The target is a putative HIT family hydrolase from Alphaproteobacteria.

Target sequence: MFKLNERIDNDTFEICELSLCKVLLMNDAQYPWIILVPMIEGMTEMHHIPQEKQAELYKNINQASEIMERLFAPKSLNVAALGNVVSQLHIHVVARFETDIAWPGPIWGQHPAQPYQNDERLNKLKEAFQQLQSRS

Starting minibinder sequence: SEEEREREISKIAKNRIVEHTEEELESGDLSKETRDDVLFFVDYMLEYIKDREVLLELREKIKELIDEAKSDEERELLEEIYKKIEEKLQ

In silico complex, binder last:
């Protein structure tokens, strides 16, 4: 039975569930930063995803990336899976700007997280993902 | 210096606002959804503009775009952006 890792759960706000992935907003207002967690028990690496579900994983990543691109018009997206601290498979999708505090480096391990002070960004993301699912 | 970095970041954010706004105006597709998304982006980028002189420069550029607007939809979007800049100047 799939269960979201407690550290991920504590560090995020839920946005929605796509066909395969739970979508979450990382509680760090310094970056537009979401993660996707495939809702499959025991997954730690992308290539361990059952072959018949790998296209669906990629579809969910594309859906999230397109929403991040639409809402934030970033200079680039960073898409990564990093499992050293939390081994449960989770894919980061981060909108990057020349103005962000970590530019041009990666965001991981650079600066202490700064929690959101309101839910405006979370609500905008929820609305965007809801609209996507209504059109399917 | 910190002031020079702040001004540089402000200029980058200003340029991004102008570039993205102009790009969306040129597309000719100003649905309510598109306009709402642009305004959300502008709110986000405005957070990076800390230098008052840069904010004033942005206001003047938006005013020029208002004067050049080719439709009511373009003018309405640009006027909303202008209003957000004015609010930040307060």
């Amino acid at each position: 039975m799939f269960k979201l890792n407690e550290r991920i759960d504590n560090d995020t706000f839920e946005i929605c569930e796509l066909s395969l992935c739970k979508v979450l907003l990382m509680n760090d207002a310094q970056y537009p930063w979401i993660i996707l967690v495939p809702m499959i028990e025991g997954m730690t690496e992308m290539h361990h995803i059952p072959q018949e579900k790998q296209a669906e994983l990629y579809k969910n990543i594309n859906q999230a990336s397109e929403i991040m691109e639409r809402l934030f018009a970033p200079k680039s997206l960073n898409v990564a899976a990093l499992g050293n601290v939390v081994s449960q498979l989770h894919i980061h999708v981060v909108a990057r700007f020349e103005t962000d505090i970590a530019w041009p480096g990666p965001i991981w391990g650079q600066h202490p997280a700064q929690p959101y002070q309101n839910d405006e960004r979370l609500n905008k993301l929820k609305e965007a993902f809801q609209q996507l699912q209504s059109r399917s | 210096s910190e002031e020079e970095r702040e001004r540089e970041i402000s200029k980058i954010a200003k340029n991004r606002i102008v570039e993205h706004t102009e790009e969306e105006l040129e597309s000719g597709d100003l649905s309510k959804e598109t306009r709402d998304d642009v305004l959300f982006f502008v709110d986000y980028m405005l957070e990076y503009i800390k230098d008052r002189e840069v904010l004033l420069e942005l206001r003047e550029k938006i005013k020029e775009l208002i004067d050049e607007a080719k439709s009511d939809e373009e003018r309405e979007l640009l006027e909303e952006i202008y209003k957000k800049i004015e609010e930040k100047l307060q």

All structures and binding outcomes below are model predictions, and experiments might show something different.

## Variant 1

The starting design, the first baseline, receives I9Y, D37E, F40E and Y48T. Binder Ile9 touches target Thr99, Asp37 forms salt bridges with target Arg70 and Lys124, Phe40 covers target Leu71, Phe72 and Lys124, and Tyr48 meets target Thr99 and Asp100. The combination is predicted to be very harmful, and no reliable binding mode emerges. Placing a charge at position 40 against hydrophobic residues is one plausible cause.

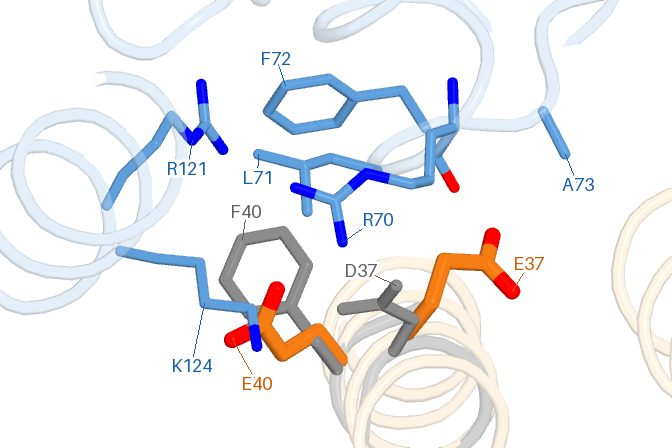
F40E and D37E are overlaid on the earlier pose near target Arg70, Leu71, Phe72 and Lys124, with old side chains gray, new ones orange and target residues blue. Here and below, any dashes link polar atoms that lie close in one sampled model; only those that persist from model to model count as bonds in the text.

## Variant 2

I9M lengthens the side chain on target Thr99, while E47S replaces a glutamate that grazes target Arg121. The modelled interface deteriorates sharply, and the binder's placement becomes uncertain. These modest contacts do not explain so large a loss.

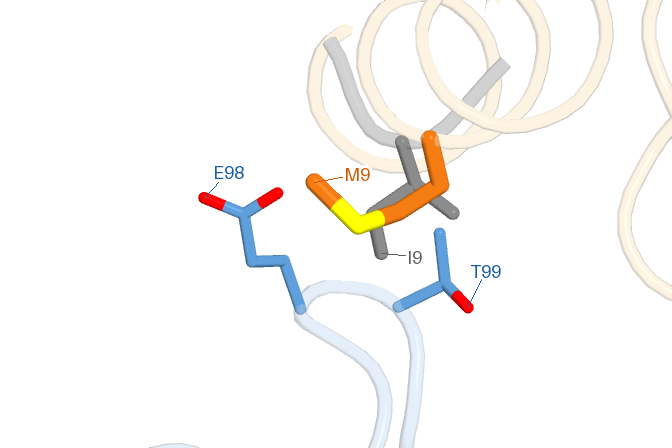
I9M is shown beside target Glu98 and Thr99.

## Variant 3

F40M and Y44R replace two aromatic residues that share target Phe72; the tyrosine also contacts target Pro32, Phe97 and Arg121. The pair is predicted to be severely damaging, leaving no dependable pose. Arginine probably suits this largely hydrophobic patch poorly and may repel target Arg121.

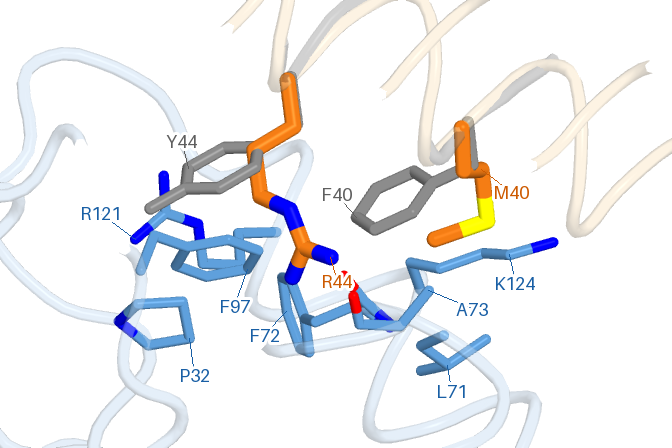
Y44R and F40M are overlaid on the earlier pose near target Pro32, Phe72, Phe97 and Arg121.

## Variant 4

Y44R now accompanies F40V, again removing both rings from target Phe72. Once more the modelled interface deteriorates greatly, without a credible docking arrangement. The shared arginine could be responsible, but so could losing the ring at position 40.

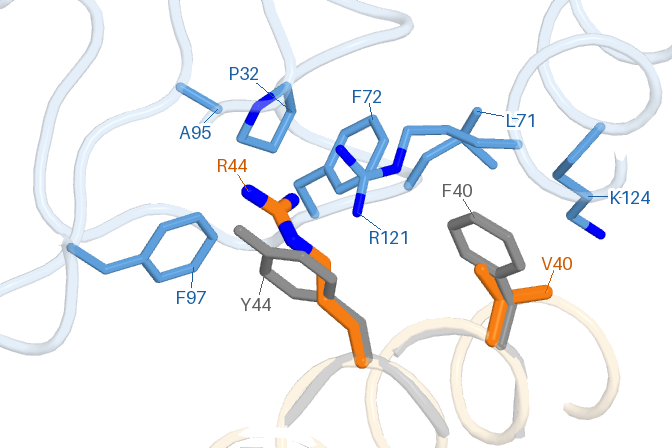
Y44R and F40V are overlaid on the earlier pose near target Leu71, Phe72, Phe97 and Arg121.

## Variant 5

D37M removes the carboxylate linking target Arg70 and Lys124, and M45S shortens a side chain resting on target Phe97. This variant is predicted to be harmful. The binder shifts: Met37 touches target Arg70, Ala128, Gln131 and Leu132, while Ser45 has no lasting partner. The new packing apparently cannot repay the lost salt bridges and hydrophobic contact.

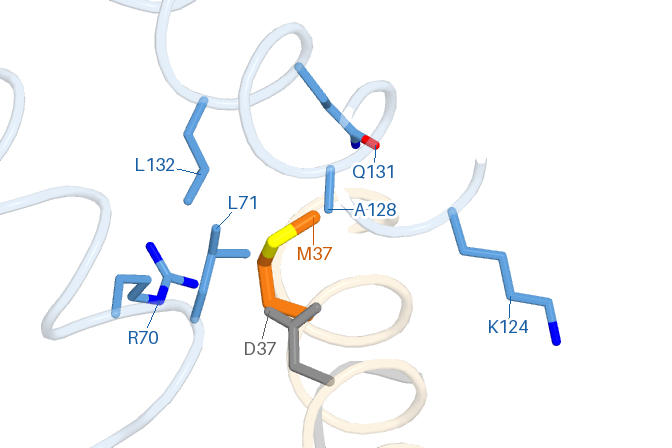
D37M is shown among target Arg70, Lys124, Ala128, Gln131 and Leu132.

## Variant 6

D37P and Y44G replace the salt-bridging aspartate and the tyrosine against target Phe72 and Phe97. Together they are predicted to be very damaging, and the binder cannot be placed reliably. Besides removing contacts, proline and glycine probably destabilize its second helix.

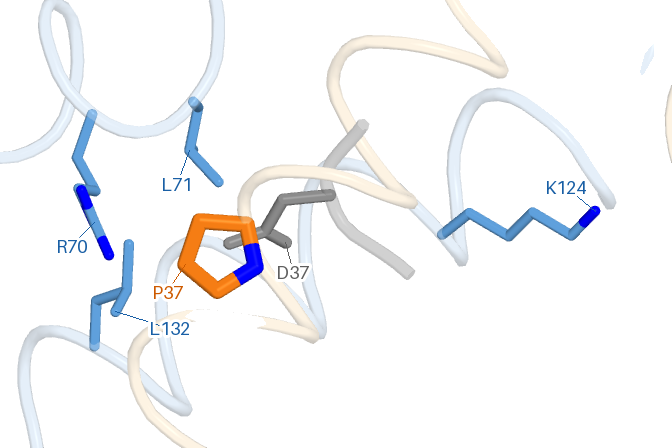
D37P appears with target Arg70, Leu71, Lys124 and Leu132.

## Variant 7

D37Y, M45P and Y48F alter partners of target Arg70, Phe97 and Thr99, respectively, while R52K changes a third-helix residue without a stable contact. The modelled interface deteriorates severely, with no trustworthy pose. A proline within the second helix and the loss of the binder's Asp37 charge are both likely contributors.

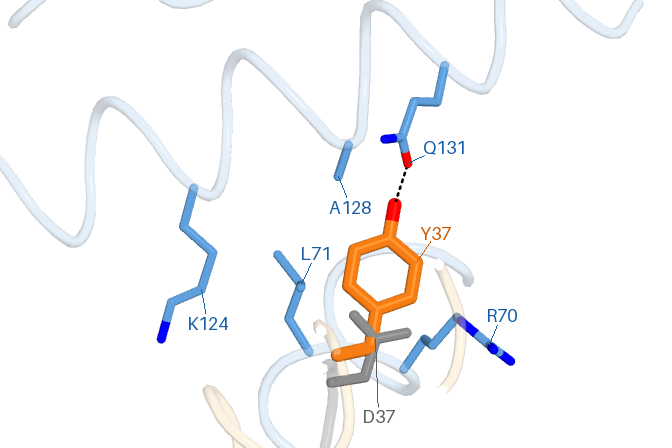
D37Y is drawn near target Arg70, Lys124 and Gln131.

## Variant 8

On the binder's first helix, I9D and H20W replace residues touching target Thr99 and Ala73, respectively. The edits are predicted to be highly harmful, leaving the binding mode unresolved. Aspartate may be costly to bury, and tryptophan may be too bulky.

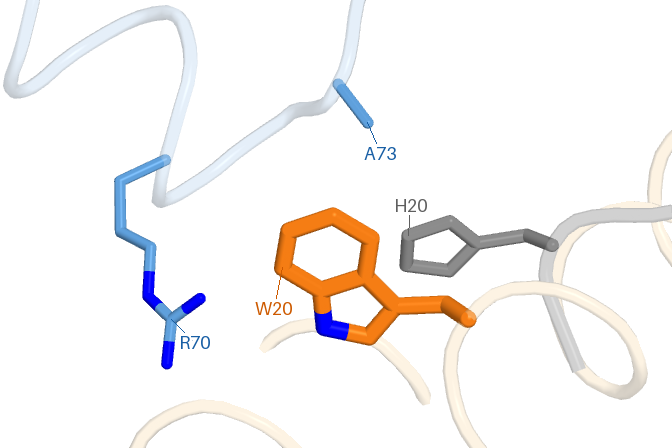
H20W is shown beside target Arg70 and Ala73.

## Variant 9

R7K changes a residue with no persistent target contact, and Y48F removes the hydroxyl from the ring against target Thr99 and Asp100. The pair is predicted to be helpful and enters the baseline. Binder Phe48 retains contact with target Thr99, while Lys7 remains unengaged. A less polar ring may be easier to bury, although the contacts reveal no clear gain.

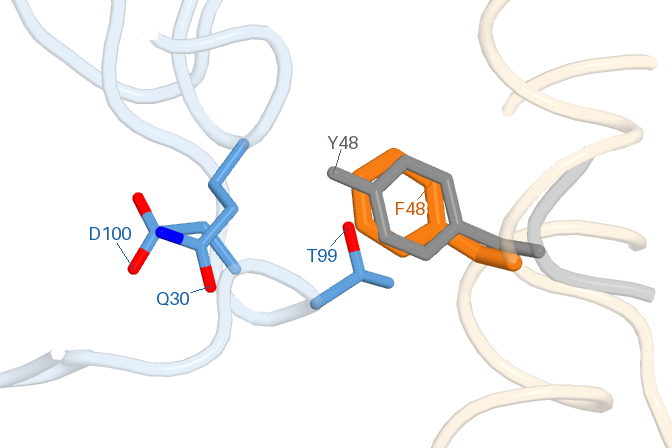
Y48F appears with target Gln30, Thr99 and Asp100.

## Variant 10

R16H replaces an arginine hydrogen-bonded to the backbone of target Ala73, and E47T replaces a glutamate that now forms a salt bridge with target Arg121. The modelled interface improves, and both edits are kept. Binder His16 preserves the hydrogen bond and adds packing against target Ala73 and Phe97. This snug fit plausibly outweighs losing the salt bridge and the contact between binder Ile12 and target Glu98.

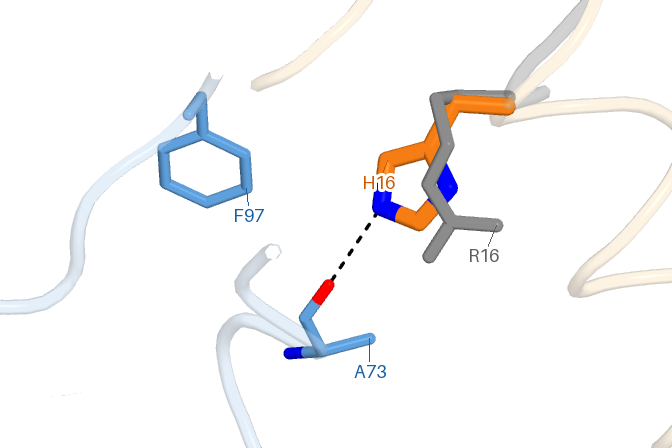
R16H is drawn with target Ala73 and Phe97.

## Variant 11

T34V, F41A, D43S and M45I come together. Binder Phe41 lies against target Phe72 and Ala73, and Met45 against target Phe97; the other two positions lack stable contacts. The set is predicted to be advantageous and is carried forward.

Binder Ala41 still touches target Phe72 and gains a hydrogen bond between its backbone and that of target Leu71. Binder Ile45 keeps the Phe97 contact, while Val34 and Ser43 stay unengaged. Binder Ile12 regains target Glu98, and His16 reaches target Pro74. The small alanine may let the helix settle closer, though its contribution is not isolated.

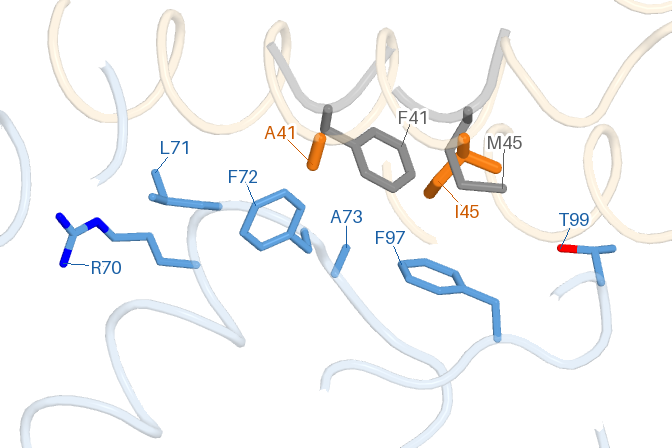
F41A and M45I are shown near target Leu71, Phe72, Ala73 and Phe97.

## Variant 12

D37Y replaces the partner of target Arg70 and Lys124, while A41F restores a ring where alanine meets target Leu71 and Phe72. The result is predicted to be very harmful. Binder Tyr37 packs broadly and hydrogen-bonds to target Gln131, and Phe41 touches target Phe72 and Ala73. However, the salt bridges at position 37 and the backbone bond at 41 disappear. They seem to matter more than the gains, which include a salt bridge from binder Glu24 to target Arg70.

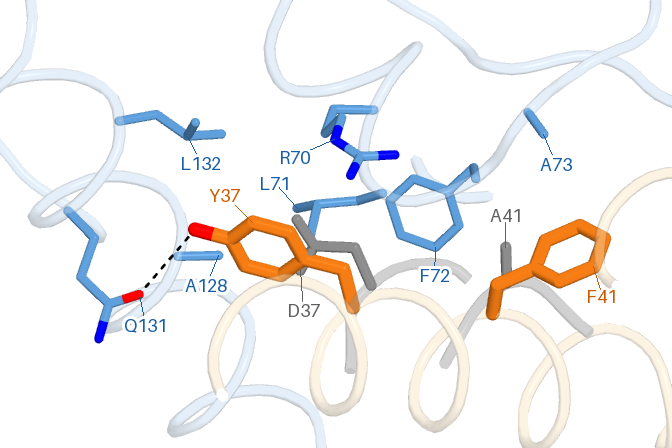
D37Y and A41F appear among target Arg70, Leu71, Phe72 and Gln131.

## Variant 13

D36E changes a residue brushing target Lys124, and Y44L, I45M and F48N replace three side chains gathered around target Phe97. The modelled interface deteriorates drastically, with no convincing pose. Methionine at 45 is compatible with earlier baselines, so losing the two rings is the likelier cause.

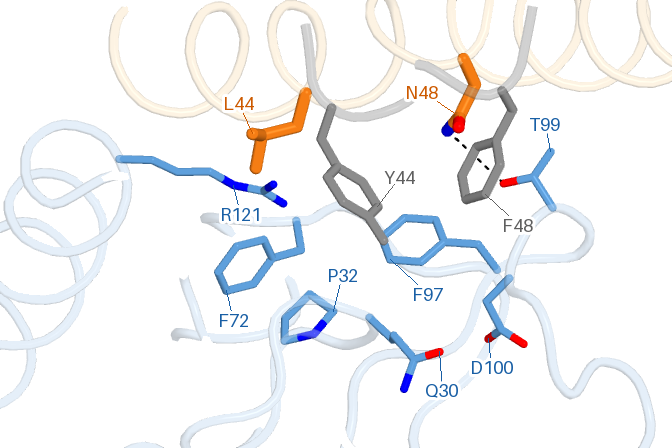
Y44L and F48N are drawn near target Pro32, Phe72, Phe97 and Thr99.

## Variant 14

I9L alters a contact with target Thr99, while F40Y, A41E and Y44H change residues surrounding target Phe72. The variant is predicted to be strongly damaging, and its docking is uncertain. Added polarity probably suits this hydrophobic surface poorly, especially a glutamate where the backbones approach closely.

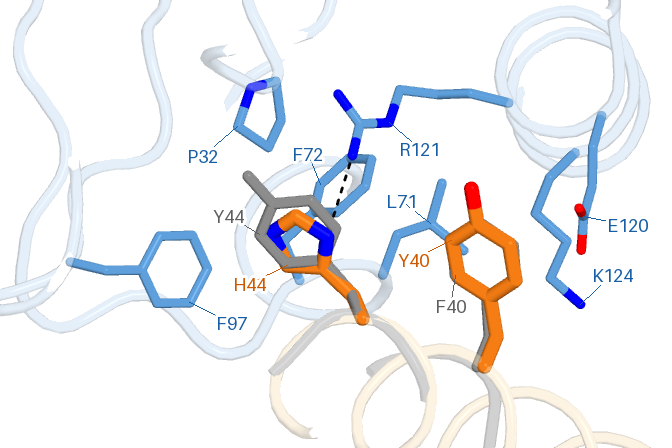
F40Y and Y44H appear with target Leu71, Phe72, Phe97 and Arg121.

## Variant 15

I9L and A13R both face target Thr99, which the isoleucine rests against and the alanine only skims. These edits are predicted to be harmful. Both new residues contact Thr99, and binder Arg13 hydrogen-bonds to its backbone, but binder Ile12, His16 and Phe48 lose target Glu98, Pro74 and Phe97, respectively. Accommodating the new side chains may loosen the surrounding fit.

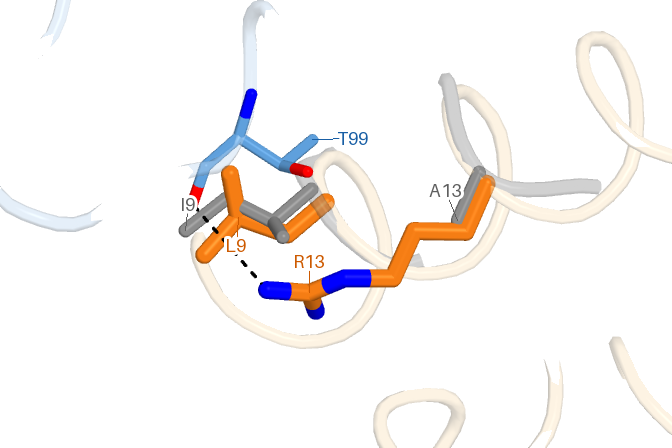
I9L and A13R are shown beside target Thr99.

## Variant 16

A13I and A41L enlarge two alanines, one near target Thr99 and the other against target Leu71 and Phe72. The modelled interface deteriorates greatly, and no reliable arrangement remains. Crowding is a reasonable inference, since leucine could block the close backbone approach at position 41.

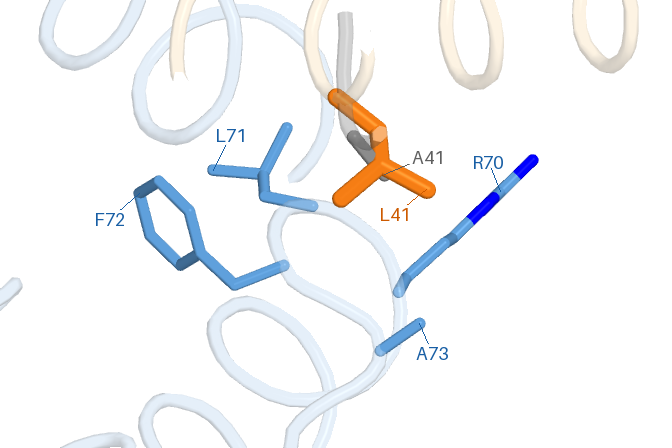
A41L is drawn with target Arg70, Leu71, Phe72 and Ala73.

## Variant 17

I9H and F48Y change partners of target Thr99, while Y44I and I45Y change partners of target Phe97. The combination is predicted to be very damaging. Binder His9 and Tyr48 touch only target Thr99, and Ile44 only target Phe72. Binder Tyr45 retains the Phe97 contact and hydrogen-bonds to the backbone of target Ala73, while His16 switches to target Glu98. A ring at 45 apparently cannot substitute for one at 44 and may displace the histidine.

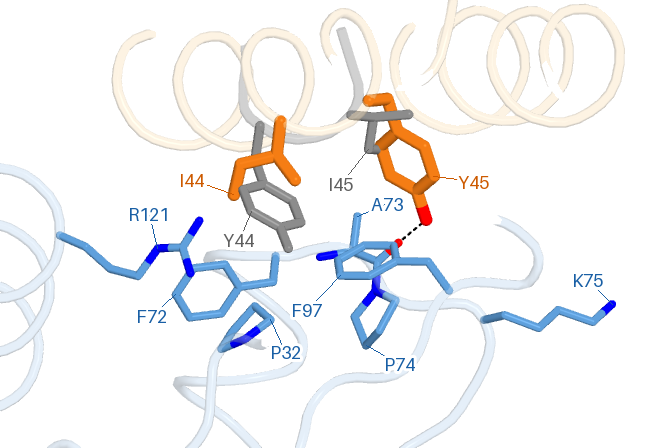
Y44I and I45Y appear near target Pro32, Phe72, Ala73 and Phe97.

## What the predictions favor

The best design is variant 11, which carries R7K, R16H, T34V, F41A, D43S, M45I, E47T and Y48F. Its interface is confidently modelled and predicted to be far better than that of the starting design.

Final sequence: SEEEREKEISKIAKNHIVEHTEEELESGDLSKEVRDDVLFAVSYILTFIKDREVLLELREKIKELIDEAKSDEERELLEEIYKKIEEKLQ

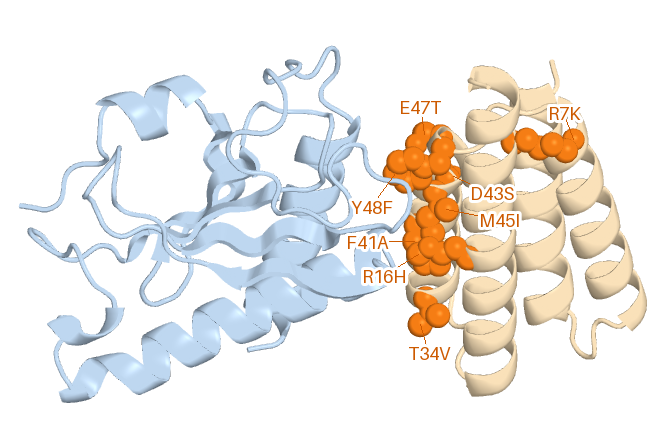
The final complex shows the target in pale blue and the binder in pale orange, with side chains that differ from the start as orange spheres.

The predictions favor a hydrophobic face on the binder's second helix. Aromatic Phe40 and Tyr44 cover the patch around target Phe72, while binder Ile45 and Phe48 extend the packing over target Phe97. Binder Asp37 pairs with target Arg70 and Lys124, and a small Ala41 appears to let the backbones meet. On the first helix, the preferred design sets aliphatic Ile9 and Ile12 against target Thr99, keeps position 13 small, and places His16 and His20 at target Ala73.

Because every variant combines edits, individual preferences remain inferences. Taken together, the predictions argue against removing the rings at 40 and 44 or adding charge there, neutralizing 37, enlarging 13 or 41, and putting proline or glycine in the second helix. New contacts are not expected to help when they displace these central interactions.